Interviewer: A tyrosine stands between leucines on the last helix of our target, a YdhG-like domain-containing protein from Methylovulum psychrotolerans.

The target sequence is: MPNSDASGSITTIIEDYAALLRQFDAFSKNATSQSEALGAICVGQPNPSYGEFSIKIAGHTLFFILTSFLDSDKKLMGAVECYQEKKYPHLEKIKLGRFTFNPKGDTSERELSQDIQLSIEEEADALYLILPFIKKSLA

The starting design, an 80-residue minibinder, is: MSSREDLLELIDAMERFIKTGDVSEVEELVARLSGDPGFKPFVSFAKTFFSKWIERVERRKKRRKNNGDDDERRRKRRRR

Predicted starting complex, target first:
């Protein structure tokens, strides 16, 4: 049947990864815009070629990076991973967490009270997606 | 008062607003901070964020209503 052809095509993987990059770019723009409104200083420009951006808020620097992986059904998925830079006692990056998303932009995260599946492309959802990481960085 | 602590309070209030739909805690925090000229961008942002989130929730309610109608129709057919 056509399942292996659809899932195994290198053209499909290239197109899915390009979609992940575009969606991450949209997320980075929304996330930095929302963070600046909170008084964050966005010290890193989004770099779509490398799938990364950073924000600095209340003296803490957070790094967000895009990675990709195949799920159990061999579908290409994205992950946004968040790291906090710690300068003392040693310079290191501490992983605060991550969420995943598919090439359609649907994330692993849900807002529970209204049962909303969060989208990586939605402007309001971008702030909701980063708030737990900001909260962890300030704790 | 550090801006870190004020920001954490605002983030917690925004999370509770998202969970409950009740903006009163965020409004009280914004009112408390609005006496400080340095907090005017926070006040403006909070109002903008509430508007955007309300619109997001309304889009979800419309989609959920459509799904619920289908579900009710299926339940009626099963129970009759």
């Amino acid at each position: 049947m056509p399942n292996s052809d659809a899932s195994g095509s290198i053209t499909t993987i290239i197109e899915d990864y390009a979609a992940l990059l575009r969606q991450f770019d949209a997320f980075s723009k929304n996330a930095t815009s929302q963070s600046e409104a909170l008084g964050a200083i966005c010290v890193g420009q989004p770099n779509p070629s490398y799938g990364e951006f950073s924000i600095k808020i209340a003296g803490h620097t957070l790094f967000f990076i895009l990675t990709s992986f195949l799920d159990s059904d061999k579908k290409l998925m994205g992950a946004v991973e968040c790291y906090q830079e710690k300068k003392y006692p040693h310079l290191e990056k501490i992983k605060l967490g991550r969420f995943t998303f598919n090439p359609k932009g649907d994330t692993s995260e849900r807002e529970l009270s209204q049962d909303i599946q969060l989208s990586i492309e939605e402007e309001a959802d971008a702030l909701y997606l980063i708030l737990p990481f900001i909260k962890k960085s300030l704790a | 008062m550090s801006s870190r602590e004020d920001l954490l309070e605002l983030i917690d209030a925004m999370e509770r607003f998202i969970k409950t739909g009740d903006v009163s805690e965020v409004e009280e925090l914004v009112a408390r901070l609005s006496g400080d000229p340095g907090f005017k961008p926070f006040v403006s942002f909070a109002k903008t964020f509430f508007s955007k989130w309300i619109e997001r929730v309304e889009r979800r309610k419309k989609r959920r209503k459509n799904n619920g109608d289908d579900d009710e129709r299926r339940r009626k057919r099963r129970r009759r």

What are we going on?

Designer: Every structure and every effect on binding here comes from computation, with no experiment behind it. The starting design has no dependable predicted pose. It is our first baseline, meaning the best design so far, from which each candidate is made.

Interviewer: We begin with L8F in the binder's helix 1 and R64E in helix 3, with no old contacts to go by. I claim this candidate is predicted to bind better than the baseline. Agree or disagree?

Designer: Disagree; it comes out about equal. A larger hydrophobic side chain and a reversed charge leave the pose unsettled, so neither is kept.

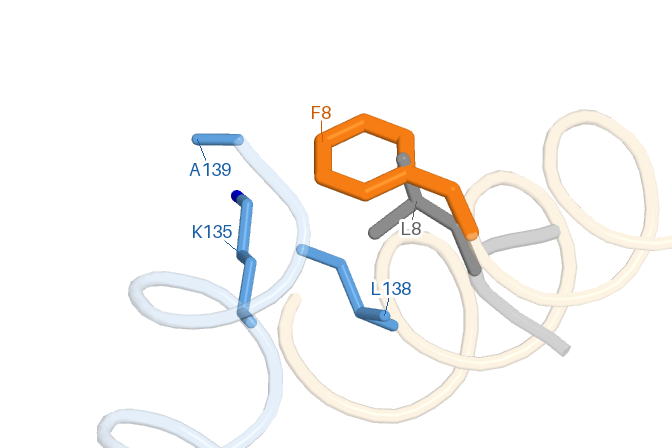
L8F near target K135, L138 and A139, with the old side chain gray, the new one orange and target residues blue. Throughout, dashed lines are the polar contacts of just the one model drawn; only those that persist from model to model count as bonds in the text.

Interviewer: F45W and F49I enlarge one ring in helix 3 and remove another. Would that be expected to bind less well?

Designer: No, about as well. The binder still can't be placed reliably, so this says little about what either position needs. The baseline stays.

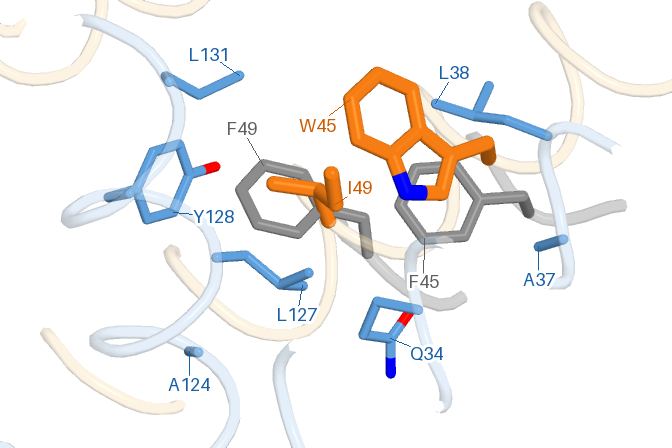
F45W and F49I, with target Q34, A37, L127 and Y128.

Interviewer: R4Y and L10Y put tyrosines into helix 1. True or false: predicted binding falls below the baseline.

Designer: False; it is about the same. There is still no trustworthy pose to read contacts from, and both are dropped.

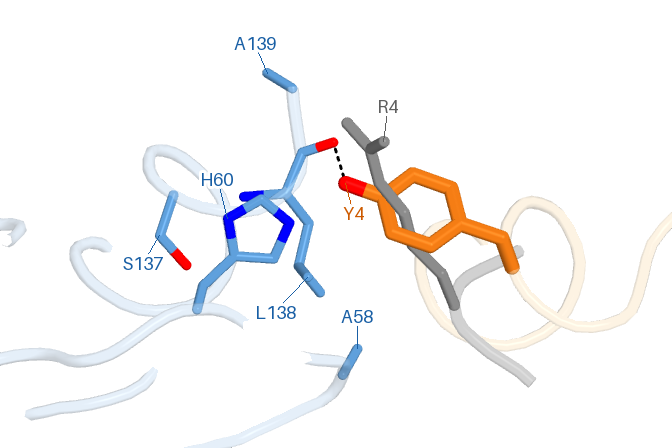
R4Y, with target A58, L138 and A139.

Interviewer: R60Y and E72R both change charged residues in helix 3. Suppose I claim this makes a better predicted binder.

Designer: I agree, it does. The binder's Y60 now lies against target I116 and hydrogen-bonds to the backbone of Q117, while its R72 makes no lasting contact. Tyrosine offers a ring for the nonpolar side chain and a hydroxyl for exposed backbone, which plausibly suits this target loop, though the substitutions aren't tested separately. Both enter the baseline.

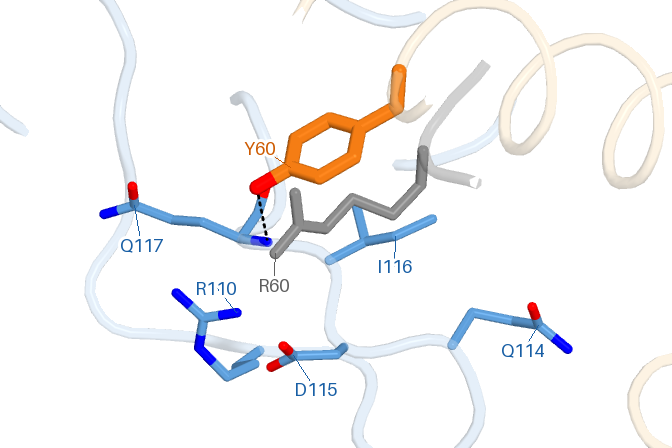
R60Y, with target Q114, D115, I116 and Q117.

Interviewer: Now E15M and I18M, in helix 1. E15 rests on target L131 and K135, forming a salt bridge with the lysine, and I18 touches the target's tyrosine, Y128. Would this candidate be predicted to bind less well?

Designer: No, far better. M15 contacts target L131 and P132. M18 reaches L127 as well as Y128, and its backbone hydrogen-bonds to Q114. Flexible, nonpolar methionines probably fit this hydrophobic helix face well enough to outweigh the lost salt bridge, but neither can take the credit alone. Elsewhere, binder K19 pairs with target E111 and binder F42 gains a backbone hydrogen bond with A37, while some packing on target L38 and K135 goes. Both methionines are carried forward.

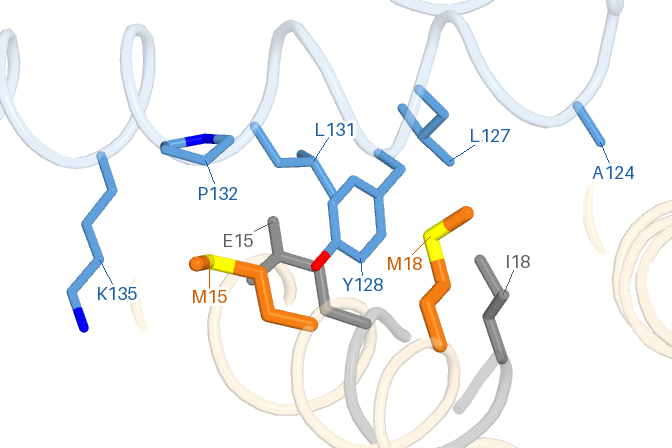
E15M and I18M, with the old binder laid onto the new pose beside target L127, Y128, L131, P132 and K135.

Interviewer: Take F49I and W53F, in helix 3. F49 sits on target A124 and L127, and W53 on L118, A124, D125 and Y128. True or false: the modelled binding no longer matches the baseline.

Designer: True, it is far weaker. I49 touches target Q34 instead, F53 keeps only L118 and Y128, and binder M18 loses its hold on Q114 and L127. The smaller side chains likely underfill the middle of the interface. We keep neither.

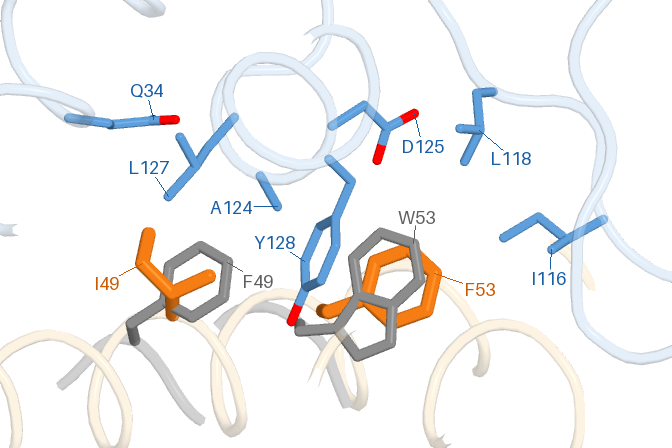
F49I and W53F, with target Q34, L118, A124, L127 and Y128.

Interviewer: R56N and K76R are also in helix 3. R56 forms salt bridges with target E122 and D125, while K76 has no stable contact. My claim is that predicted binding improves. Do you agree?

Designer: I disagree; it is far worse, and the baseline stands. Neither new residue holds on to the target, and the salt bridge from binder K19 goes too. Asparagine is short and neutral, so losing arginine's reach and charge at this acidic patch is the likelier cause.

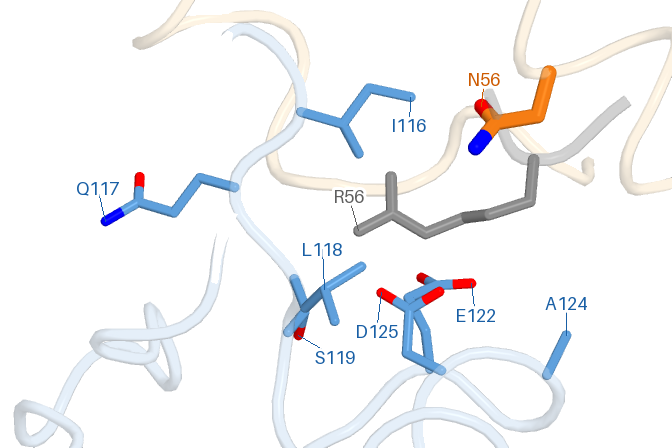
R56N, with target L118, E122 and D125.

Interviewer: What about R32A in helix 2 with Y60V in helix 3? R32 has no regular partner on the target, and Y60 now lies along I116 and Q117. Would you expect weaker binding?

Designer: Yes, the prediction is much weaker, so both are dropped. A32 stays out of the interface, and V60 touches only target I116. Valine may be too short to cover the loop, although R32A could also affect the binder's own fold.

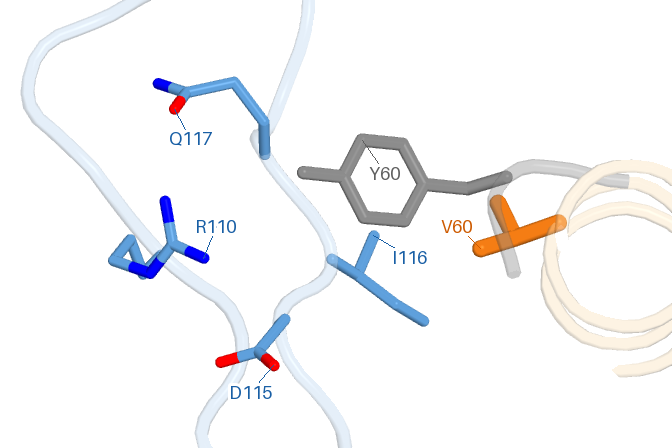
Y60V, with target D115, I116 and Q117.

Interviewer: Here W53F is paired with D69E, further along helix 3. W53 spans target L118, A124, D125 and Y128; D69 has no lasting contact. True or false: predicted binding drops.

Designer: True, it is worse, and the baseline holds. F53 keeps those neighbours except D125, E69 finds no partner, and binder K19 leaves target E111. With the other substitution outside the interface, the smaller ring is the main suspect.

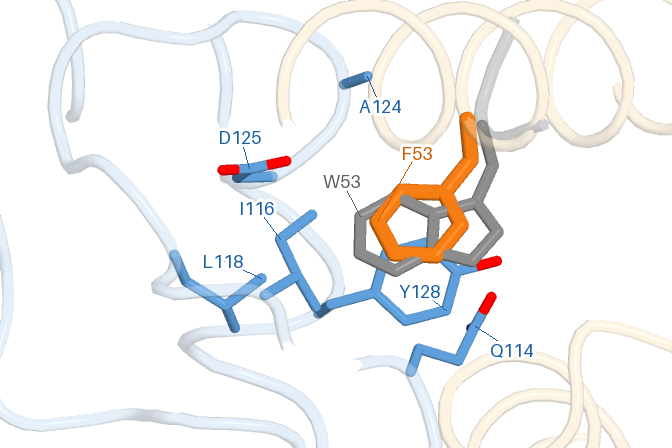
W53F, with target L118, A124, D125 and Y128.

Interviewer: And W53F with K76R, replacing that same tryptophan and the lysine outside the interface? I claim a better predicted binder.

Designer: I disagree; it is far worse and is set aside. F53 retains target L118 and A124 but loses D125 and Y128, and R76 makes no stable contact. Every candidate carrying W53F falls behind, which suggests that this spot needs tryptophan's broad surface. The size of the drop varies, so I can't assume the accompanying substitutions are harmless.

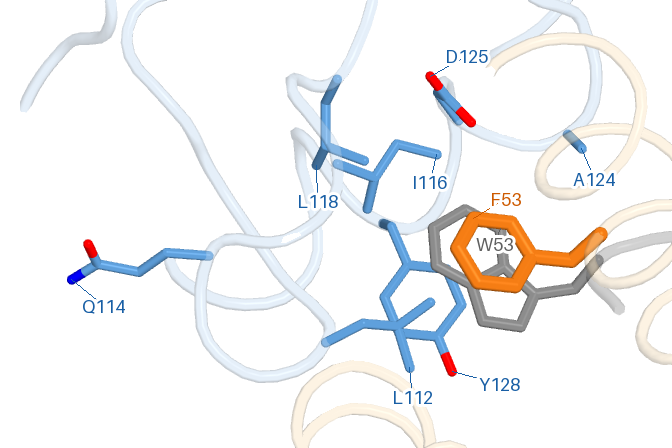
W53F, with target L112, I116, L118, A124 and Y128.

Interviewer: Now K76R goes with F49I, which replaces the ring lying on target A124 and L127. Would that be modelled as binding less well?

Designer: Yes, less well, so nothing changes. I49 holds L127 but not A124, and R76 again finds no partner. The neighbouring binder residue F45 also loses target Q34 and L127. A branched isoleucine probably can't cover the surface that a flat ring does.

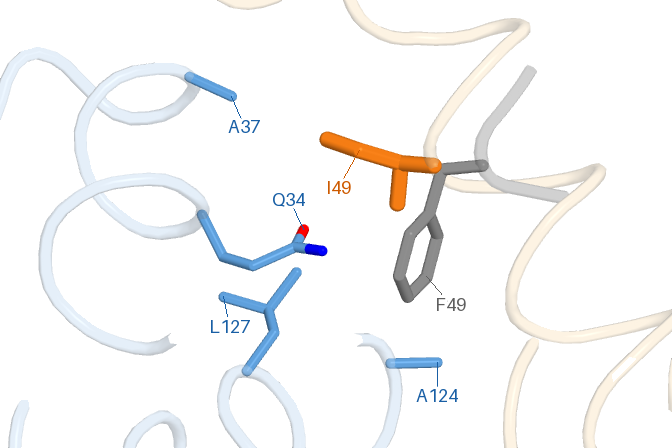
F49I, with target Q34, A37, A124 and L127.

Interviewer: Consider G21E with F49I. G21, in a binder loop, just grazes target Q114, while F49 covers A124 and L127. True or false: expected binding falls short of the baseline.

Designer: True, by a long way, and neither is kept. E21 still only grazes Q114, I49 again holds just L127, and binder W53 loses target Y128. Replacing a flexible glycine may strain the loop and add to the cost, but the contacts don't establish that.

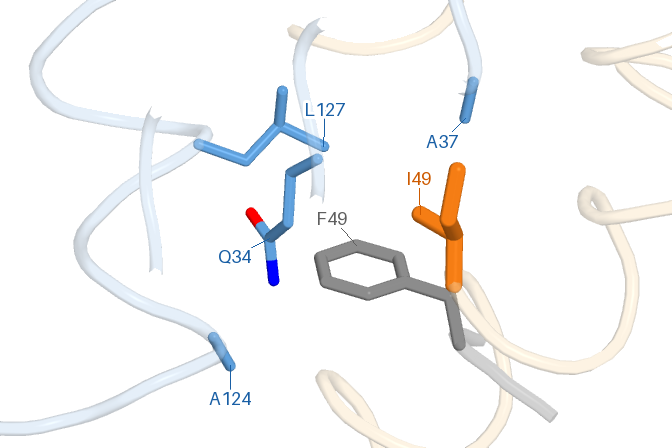
F49I, shown beside target A124 and L127, with Q34 and A37.

Interviewer: Next are T20L in helix 1 and F42V in helix 3. T20 brushes target Q114, and F42 shares a backbone hydrogen bond with A37. I say predicted binding is stronger. Agree or disagree?

Designer: Disagree; it is far weaker, so the baseline remains. L20 only skims target S113 and Q114. V42 leans on L38 without the bond to A37, and binder M18 loses Q114 and L127. Valine has the same backbone groups as phenylalanine, so the missing bond suggests a shift in seating, which either substitution could cause.

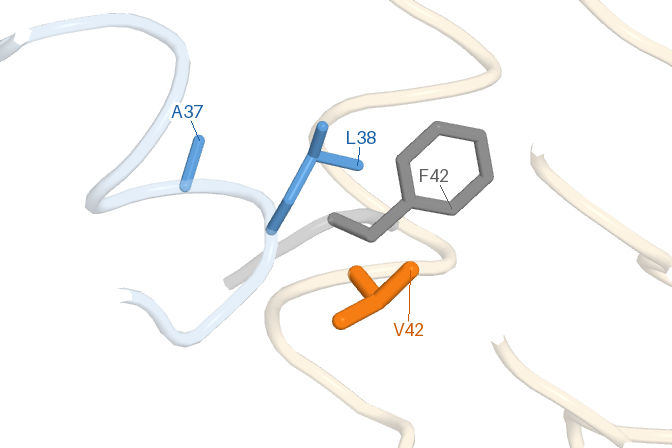
F42V, with target A37 and L38.

Interviewer: R59H and Y60W are neighbours in helix 3. R59 has a salt bridge to target E122, and Y60 rests on I116 and Q117. Would the candidate be predicted to bind less well?

Designer: Yes, it comes out worse and isn't adopted. W60 keeps those contacts and adds target D115, but H59 no longer engages the target. Histidine is shorter and mostly uncharged, so the lost salt bridge may outweigh anything the larger ring offers. What Y60W does alone remains open.

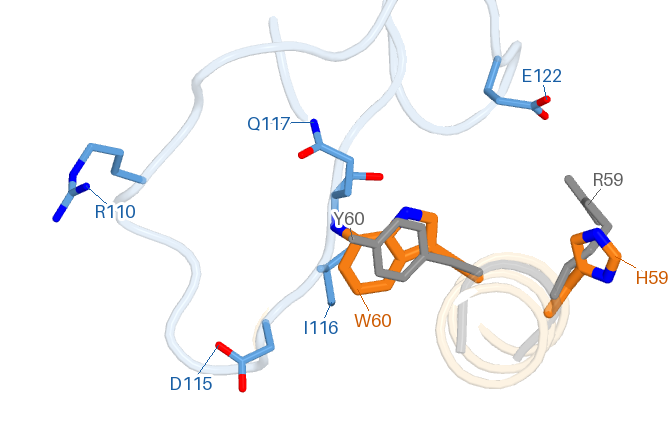
R59H and Y60W, with target D115, I116, Q117 and E122.

Interviewer: In helix 1, take I11R and K19F. I11 sits on target L131, and K19 forms its salt bridge with E111. True or false: modelled binding weakens.

Designer: True, and greatly, so both are discarded. Neither new side chain keeps a stable contact, binder R4 and L7 lose target L138, and M15 loses L131. Putting a charge on a nonpolar patch and a nonpolar ring beside an acid probably unseats this helix.

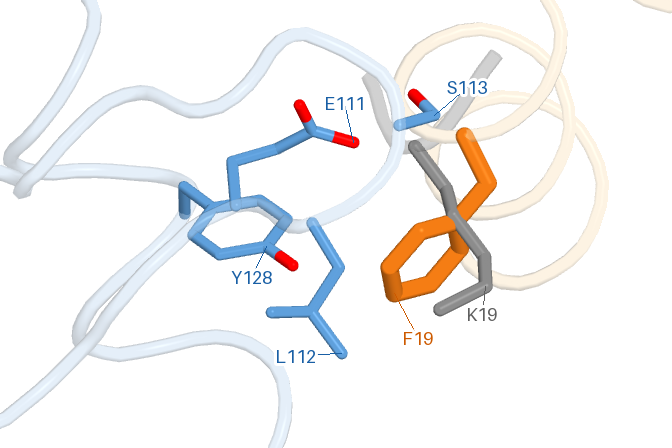
K19F, with target E111, L112, S113 and Y128.

Interviewer: Then I11L and G21H change that isoleucine on target L131 and the loop glycine near Q114. I claim this one is predicted to bind better.

Designer: I disagree; it is far worse. L11 touches target L131 and K135, and H21 settles against Q114, so the local contacts don't explain it. However, binder M18 loses Q114 and L127, and K19 loses its salt bridge. Either substitution may displace the end of helix 1, and neither is kept.

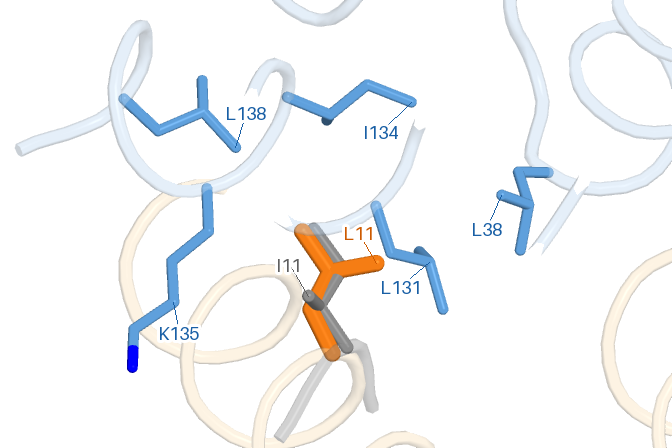
I11L, with target L38, L131, I134, K135 and L138.

Interviewer: Which design is best overall?

Designer: The one carrying E15M, I18M, R60Y and E72R. It is predicted to bind far better than the start, with a confidently modelled interface.

Its sequence is: MSSREDLLELIDAMMRFMKTGDVSEVEELVARLSGDPGFKPFVSFAKTFFSKWIERVERYKKRRKNNGDDDRRRRKRRRR

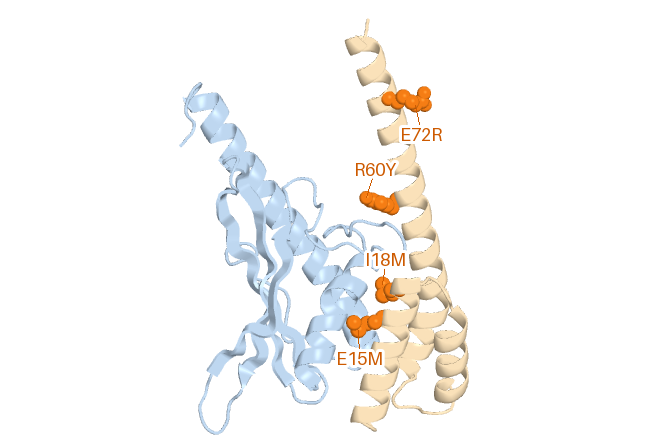
The final complex, with the target pale blue, the binder pale orange and side chains that differ from the start as orange spheres.

Interviewer: So what does this target want from a binder?

Designer: The predictions favor a hydrophobic centre laid over target A124, L127, Y128 and L131. On the binder, that means isoleucine at 11, methionines at 15 and 18, phenylalanines at 45 and 49, and tryptophan at 53. At the edges, they favor tyrosine at 60 against target I116 and Q117, and the backbone of F42 against A37. The target's acidic rim suits long, positive side chains: binder K19 for E111, K52 for E123, R56 for E122 and D125, R59 for E122, and R64 for D115.

Because the substitutions come in pairs, each single preference is an inference. With that caution, the predictions argue against shrinking the aromatics at 42, 49, 53 and 60, removing the charges at 19, 56 and 59, putting a charge at 11, or replacing the loop glycine at 21.